# Variants of a minibinder against a Rhodococcus alpha/beta fold hydrolase

The target was an alpha/beta fold hydrolase from Rhodococcus.

Target sequence: MRYPHRSPMLLADGSHPTMHWSTVHVDARAEMCGVLGRGTPVVFLPECGSTPWTYRHALATLARSARVYAPAIPGFAAAPGSPLEERMLADCSSWLGRFLEAAGLGPVTLVGHSFGGALAIRAAHDHPDRVTRLVLVNPVGGTRFDGVSDDGDRDGAGRLDRTARGREPTAELTRLAERRLPVSLLWSRGDRRVPRASLESLRRLLGSPPVFTVPGGHEWLLSDPEYFGNAMRTVLGGFPVEVAA

Starting binder sequence: MSPPLTLEEYRRIFERLVELGPERYTPDEFKASVRSLFPELSEEQVQAAANFLIGSGAKSITREELIELAESV

Predicted starting complex, target first:
Amino acid sequence: MRYPHRSPMLLADGSHPTMHWSTVHVDARAEMCGVLGRGTPVVFLPECGSTPWTYRHALATLARSARVYAPAIPGFAAAPGSPLEERMLADCSSWLGRFLEAAGLGPVTLVGHSFGGALAIRAAHDHPDRVTRLVLVNPVGGTRFDGVSDDGDRDGAGRLDRTARGREPTAELTRLAERRLPVSLLWSRGDRRVPRASLESLRRLLGSPPVFTVPGGHEWLLSDPEYFGNAMRTVLGGFPVEVAA
Amino acid sequence: MSPPLTLEEYRRIFERLVELGPERYTPDEFKASVRSLFPELSEEQVQAAANFLIGSGAKSITREELIELAESV
């Protein structure tokens, strides 16, 4: 197999793209990947403990102007609220690199939501020849937390998500800034999971990338898929944009 | 290690759950139904099928959503 990118010439086209699942063989295992739309390849990374299917309506709006790949990352969905330990993050990034090669993808834009943002940062660092842009949507992985409980945790408000605070990816973020990797941040004003200090840390370490402030909570893209599609079209260069603070 | 489910196996599982008739499944009800309908599947395979439903605070899947999922595979 020589031309994995020939697959993008088989575009799923329509006025209302829908997610269809395909199989990509990674490490001799058949792994599931949601696929939508046509155009420039975008790889989407979900919240830990979620699946690409949950995002289908948000991704459908993005897919009106991009070819979206949403792999089911091994171990990601089965551990809701489970933190991304450094070893897990490294293993998921390594797997993602092999997925991109097996699917014939690269260079791509990575779009990561929440913990998927932490993976996107690590994968962009680990696979510089495969990742040419990041879009981080309410990302985890930018700062230390003071131990504030995550209201999204089903098991109780009093439990601290210490692994979400884990090791700061300071070296990775600094190296991405040194490479001048294009990064955009989408951040909702009502996010109660990731504090404002995390946004400010990411801005500093990434060299002041554009920030697009949006209404809604941590999962605003699920609540307002059309707004997400419009925001992504702006970020990916569909229209002129003033940088938001 | 259980072999991964194929797309045809996923579709068959989802279609059988639609045919079963409940208007809504919690994740536990989904897994129990899959075990009952497909006793040959390992727990790893049952979990893999349920993973399409897990996430974002979802407490259940409706019959209409399950039909949509079956058609996506």

All structures and binding effects described here were computed, and none should be taken as an experimental result.

## Helices 1 and 3

The first variant changed binder leucine 7 to aspartate and asparagine 51 to serine, and recognition of the target was predicted to deteriorate. Leu7 had rested against target Trp21, Ser22 and Met32, while Asn51 only grazed target Thr51. The variant could not be placed reliably. A charge on that largely nonpolar patch seemed the likelier culprit, although the two mutations were not separated.

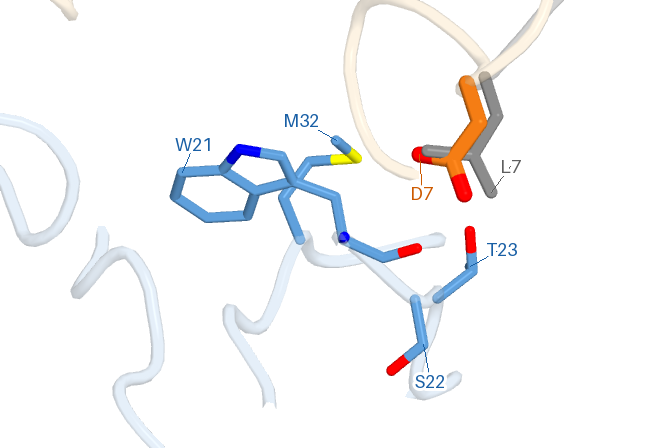
Leucine 7 to aspartate, overlaid on the earlier pose, with the old side chain gray, the new one orange, and target Trp21, Ser22, Thr23 and Met32 blue. These views use one predicted model apiece and draw its polar contacts as dashes; the description keeps to bonds found in a majority of the models.

For this binder, leucine 53 to proline helped predicted binding, and the variant became the incumbent, the best design so far. The leucine had made no consistent contact, and the proline merely brushed target Thr51, Trp53 and Thr54. However, the pose shifted, and binder Ser56 gained backbone hydrogen bonds to target Gly49 and Ala77, suggesting an indirect benefit.

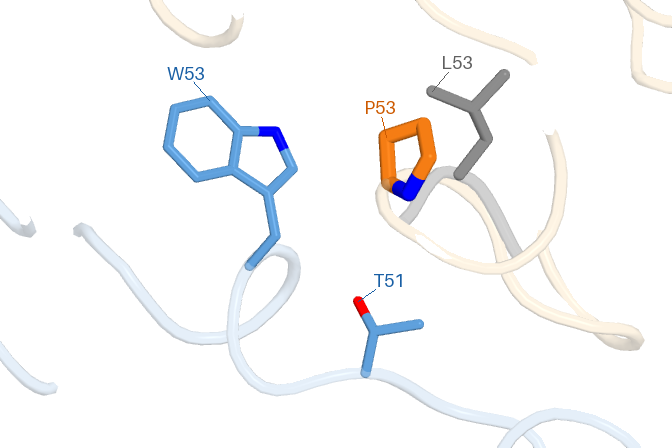
Leucine 53 to proline, beside target Thr51 and Trp53.

The outcome of phenylalanine 52 to leucine was a large gain in modelled binding, and the mutation was kept. Both side chains lay against target Trp21 and Met32, but Leu52 added a backbone hydrogen bond to target Thr51. Binder Pro3 and Asn51 picked up packing, while Ser56 and Gly57 gave up hydrogen bonds. The smaller side chain may have let helix 3 seat better.

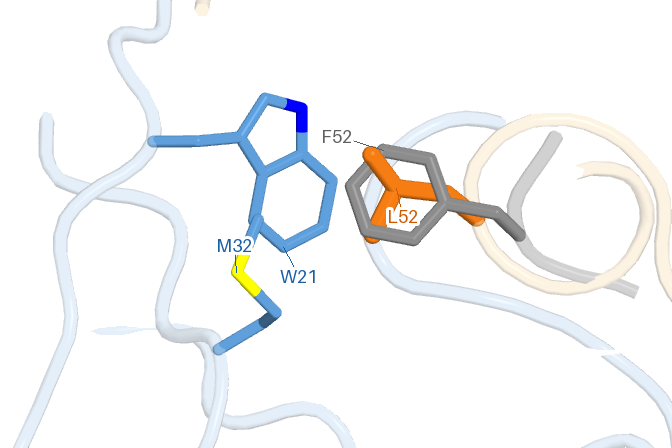
Phenylalanine 52 to leucine, with target Trp21 and Met32.

## Helices 4 and 1

With glutamate 68 changed to leucine, computed binding strength was far lower than for the incumbent. Glu68 had packed against target Trp53 and Arg56 and formed a salt bridge with the arginine. Leucine retained only the tryptophan contact, having no polar group to offer Arg56.

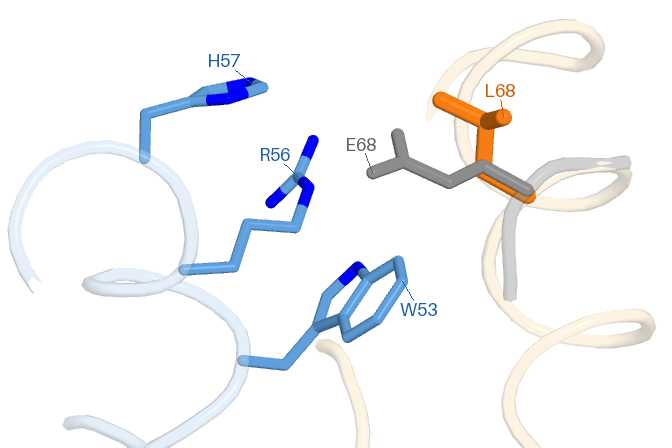
Glutamate 68 to leucine, near target Trp53, Arg56 and His57.

Tyrosine 10 to glutamate was predicted to be strongly affinity-reducing. The ring had leaned on target Met32, and without it no dependable binding mode emerged. A carboxylate was presumably a poor partner for the nonpolar methionine.

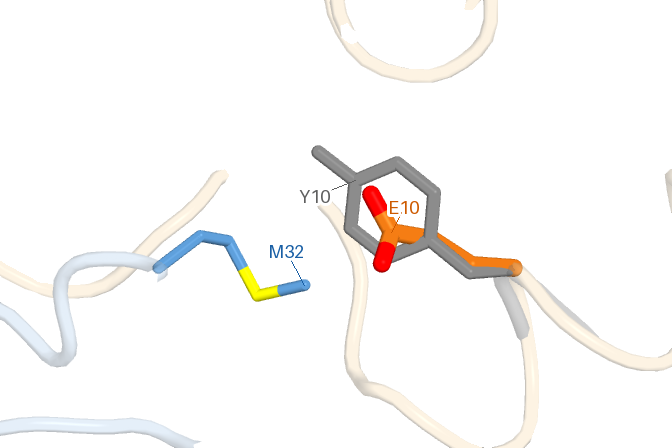
Tyrosine 10 to glutamate, overlaid on the earlier pose beside target Met32.

When serine 2 went to tryptophan and serine 72 to leucine, modelled recognition deteriorated sharply. Ser2 had only skimmed target Ala28, Arg29 and Ala30, whereas Ser72 had hydrogen-bonded to target Trp21 and packed against target Trp53. The variant's placement was uncertain. The old contacts pointed to position 72, though either mutation could have contributed.

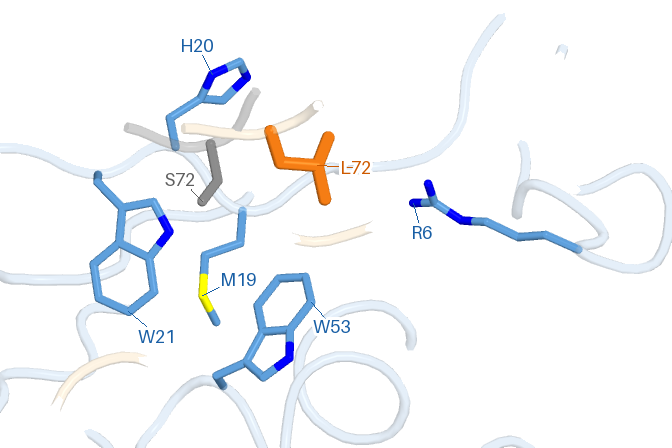
Serine 72 to leucine, among target Met19, His20, Trp21 and Trp53.

Glutamate 68 to tryptophan greatly hindered predicted binding. The indole reached target Trp53 and His57 but left Arg56, and a new salt bridge from binder Glu44 to target Arg29 did not compensate. As with leucine, a hydrophobic side chain seemed ill suited to this partly charged site.

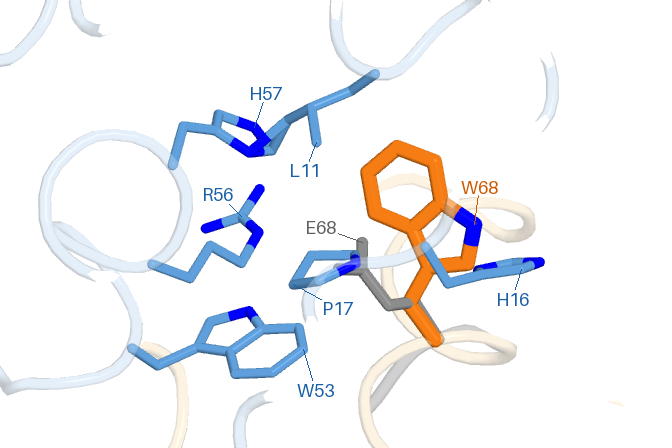
Glutamate 68 to tryptophan, with target Trp53, Arg56, His57 and their neighbours.

## Helix 3 and the following loop

The outcome of returning proline 53 to leucine was a large loss of computed binding. Both residues packed against target Trp53 in this background, so the local contacts did not explain it. Elsewhere, binder Pro3 left target Ala30 and binder Leu7 gained target Ser22. Proline's value may have lain in how it constrained the backbone.

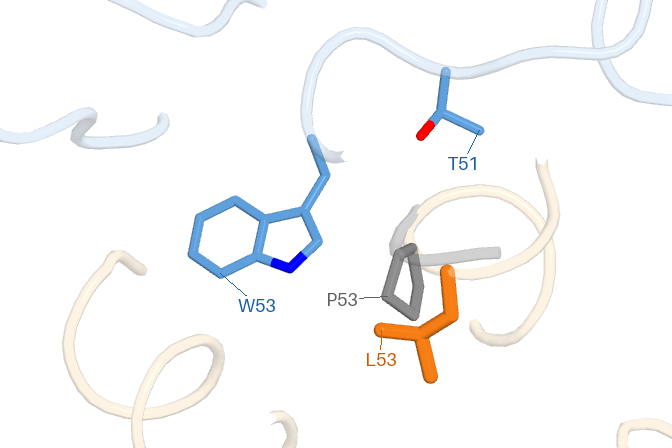
Proline 53 to leucine, beside target Thr51 and Trp53.

For the variant combining leucine 52 to phenylalanine with serine 56 to valine, predicted binding strength fell far below the incumbent's. Phe52 preserved the leucine's contacts, including the hydrogen bond to target Thr51, so that bond alone could not explain leucine's earlier advantage. Val56 packed against target Gly49 and Pro80, but of the serine's hydrogen bonds it kept only the backbone pairing with Gly49. The earlier comparison made phenylalanine a suspect without clearing valine.

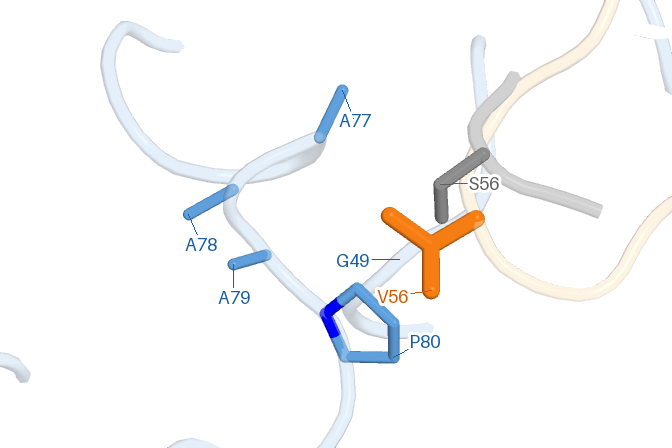
Serine 56 to valine, with target Gly49 and Ala77 through Pro80.

Serine 56 to tyrosine came out affinity-neutral in the model and was not adopted. Like valine, tyrosine kept the backbone pairing with target Gly49, lost that with Ala77, and lay against Gly49 and Pro80. Binder Asn51 and Ser72 also lost contacts. The new packing may have offset these losses.

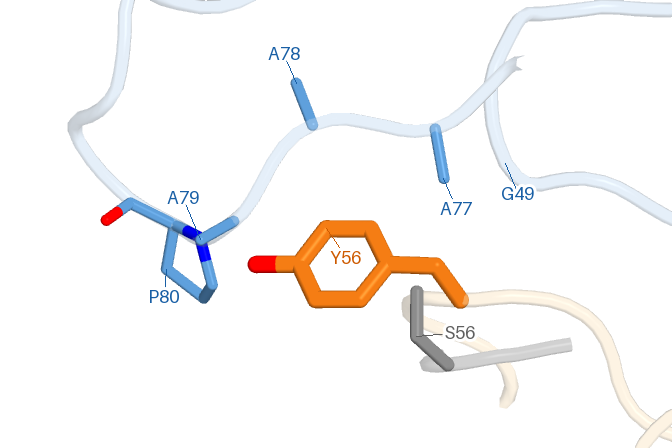
Serine 56 to tyrosine, with target Gly49 and Ala77 through Pro80.

Once isoleucine 54 was changed to leucine, recognition was predicted to improve, giving a new incumbent. Both isomers scarcely reached target Thr51, and binder Pro3 lost its packing against target Ala30, so the contacts offered no explanation. Leucine's greater preference for helices was one possibility.

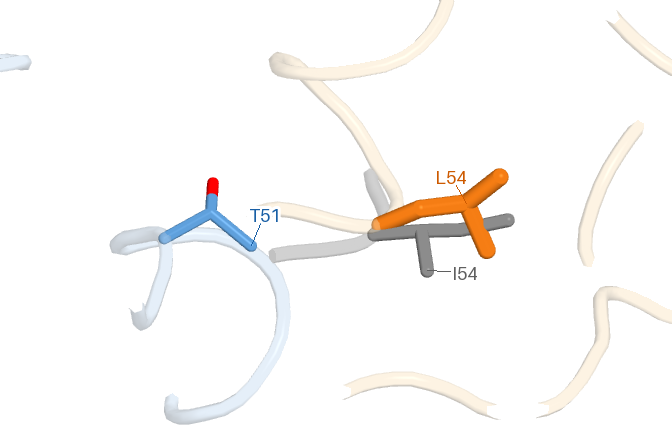
Isoleucine 54 to leucine, next to target Thr51.

Together, proline 3 to arginine and glycine 57 to lysine helped modelled binding, and both were carried forward. Position 3 had no persistent contact before or after. Gly57 had only grazed target Gly49, whereas Lys57 packed against target Glu47 and Gly49 and formed a salt bridge with Glu47. That pairing plausibly outweighed the nearby positive charge of target Arg193 and a lost salt bridge between binder Glu65 and target Arg56, but the lysine was never tested alone.

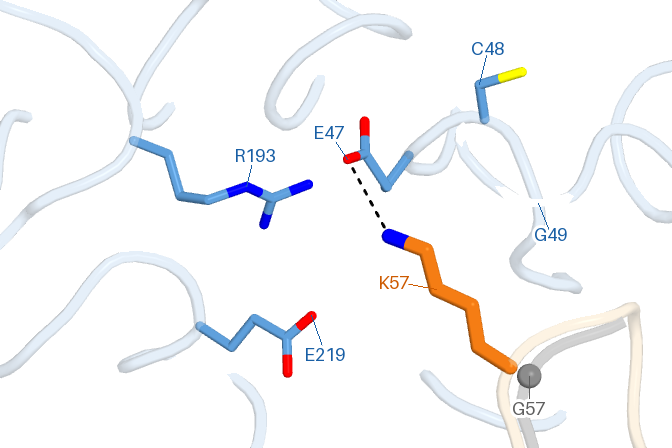
Glycine 57 to lysine, among target Glu47, Cys48, Gly49, Arg193 and Glu219.

## Along helix 4

The outcome of glutamate 68 to glutamine was no real change in predicted binding, and glutamate stayed. Gln68 touched only target Trp53, while binder Glu65 regained its salt bridge to target Arg56. A charge at position 68 thus appeared dispensable here, perhaps because Glu65 covered for it. Set beside leucine and tryptophan, the result suggested that polarity mattered more.

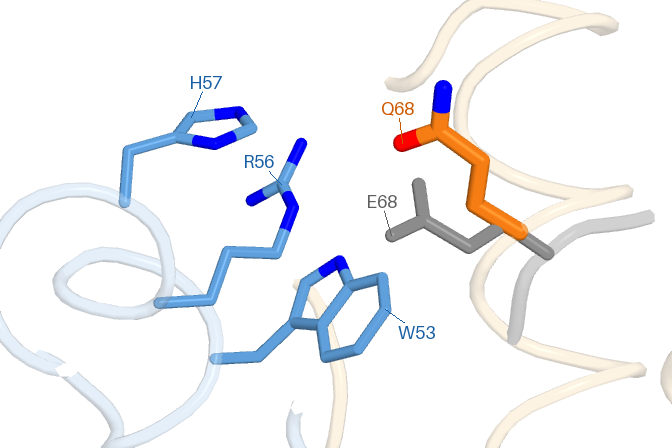
Glutamate 68 to glutamine, near target Trp53, Arg56 and His57.

Computed binding strength for the serine 72 to isoleucine variant was far lower than for the incumbent. Isoleucine kept the backbone pairing with target Trp21 and packed against target Met19, Trp21 and Trp53, but lost serine's additional hydrogen bond to Trp21. The site seemed to favor a small polar residue over extra bulk, consistent with the earlier variant carrying Leu72.

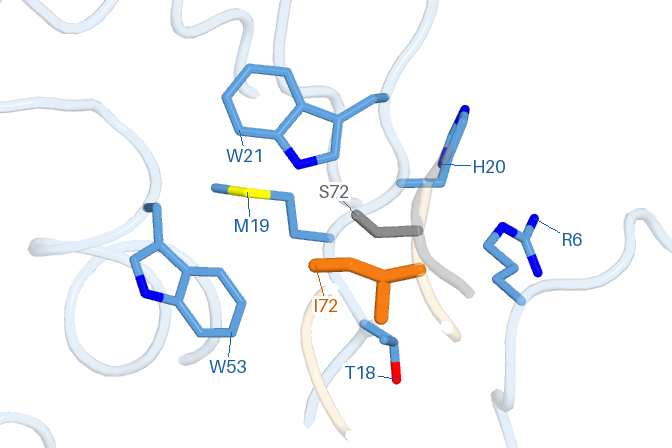
Serine 72 to isoleucine, among target Met19, His20, Trp21 and Trp53.

Glutamate 71 to aspartate was predicted to be affinity-neutral and was not retained. Glu71 had only a glancing contact with target His20, and the shorter aspartate had no regular partner, so there was probably little to lose.

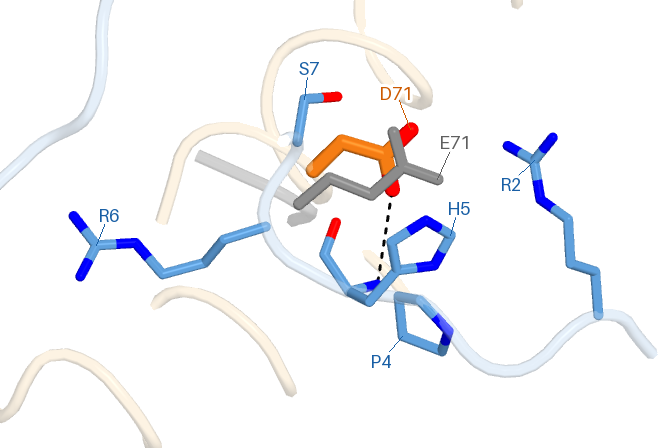
Glutamate 71 to aspartate, with target Arg2 and Pro4 through Ser7.

## The edge of helix 3

With serine 2 changed to glutamate and leucine 54 to glutamine, recognition was expected to deteriorate. Before and after, position 2 just brushed target Arg29 and position 54 target Thr51. Binder Ser56, however, lost hydrogen bonds to the backbone of target Gly49 and Ala77. The loop may have been disturbed, though neither mutation could be singled out.

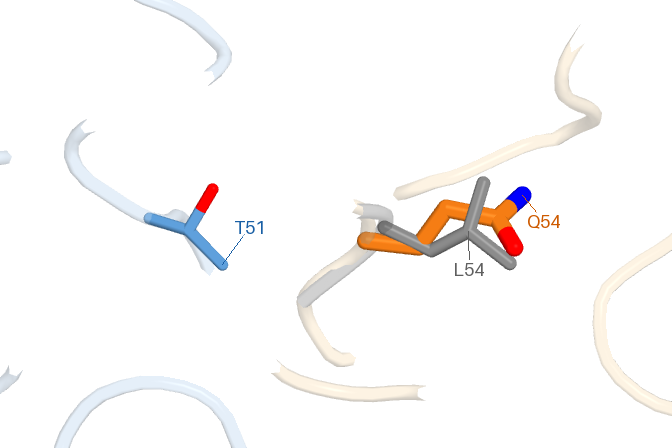
Leucine 54 to glutamine, next to target Thr51.

For this binder, asparagine 51 to leucine was binding-neutral in the model, and the incumbent stood. Leucine extended the packing from target Ala77 to Ala78, and binder Lys57 gained a hydrogen bond to the backbone of target Cys48. These extra contacts brought no evident benefit.

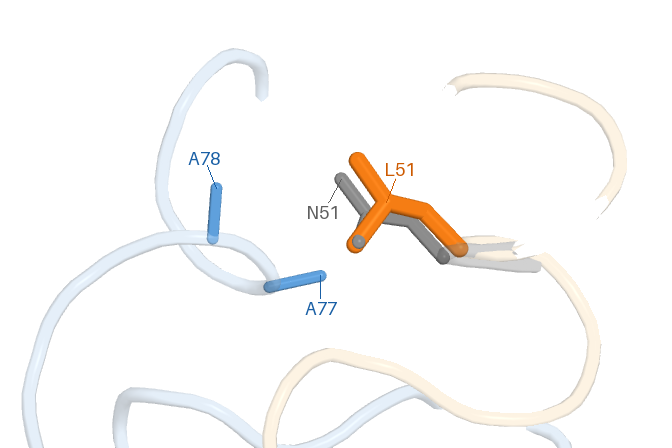
Asparagine 51 to leucine, beside target Ala77 and Ala78.

## The whole interface

The best design carried proline 3 to arginine, phenylalanine 52 to leucine, leucine 53 to proline, isoleucine 54 to leucine and glycine 57 to lysine. It was predicted to bind far better than the start, with a confidently modelled interface.

Final binder sequence: MSRPLTLEEYRRIFERLVELGPERYTPDEFKASVRSLFPELSEEQVQAAANLPLGSKAKSITREELIELAESV

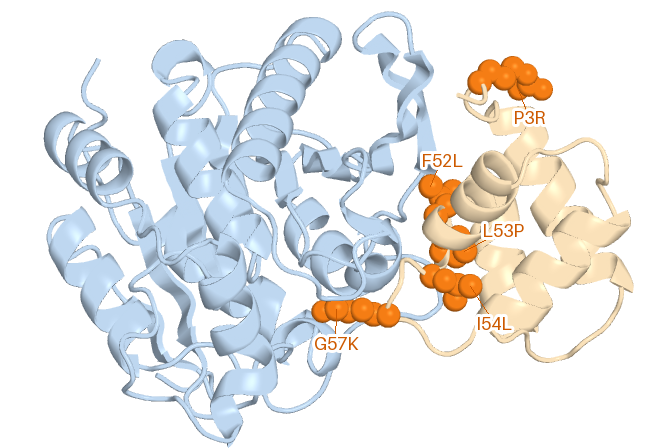
The final complex, with the target pale blue, the binder pale orange, and side chains that differ from the start as orange spheres.

The predictions favored nonpolar cover for target Trp21 and Met32, supplied by binder Leu7, Tyr10, Leu52 and Val73, with leucine preferred to phenylalanine at 52. Around target Trp53, alongside binder Leu69, they favored a small hydrogen-bonding serine at 72 and a polar glutamate or glutamine at 68. Proline at binder position 53 and leucine at 54 were also preferred, probably for the shape they gave helix 3.

In the binder's loop, position 56 accepted serine or tyrosine, both pairing through the backbone with target Gly49. Lysine at 57, introduced together with Arg3, complemented target Glu47. Binder positions 51 and 71 tolerated the single substitutions tried. The predictions argued against acidic residues at 10 and probably 7, hydrophobic replacements at 68 or 72, and giving up the proline at 53.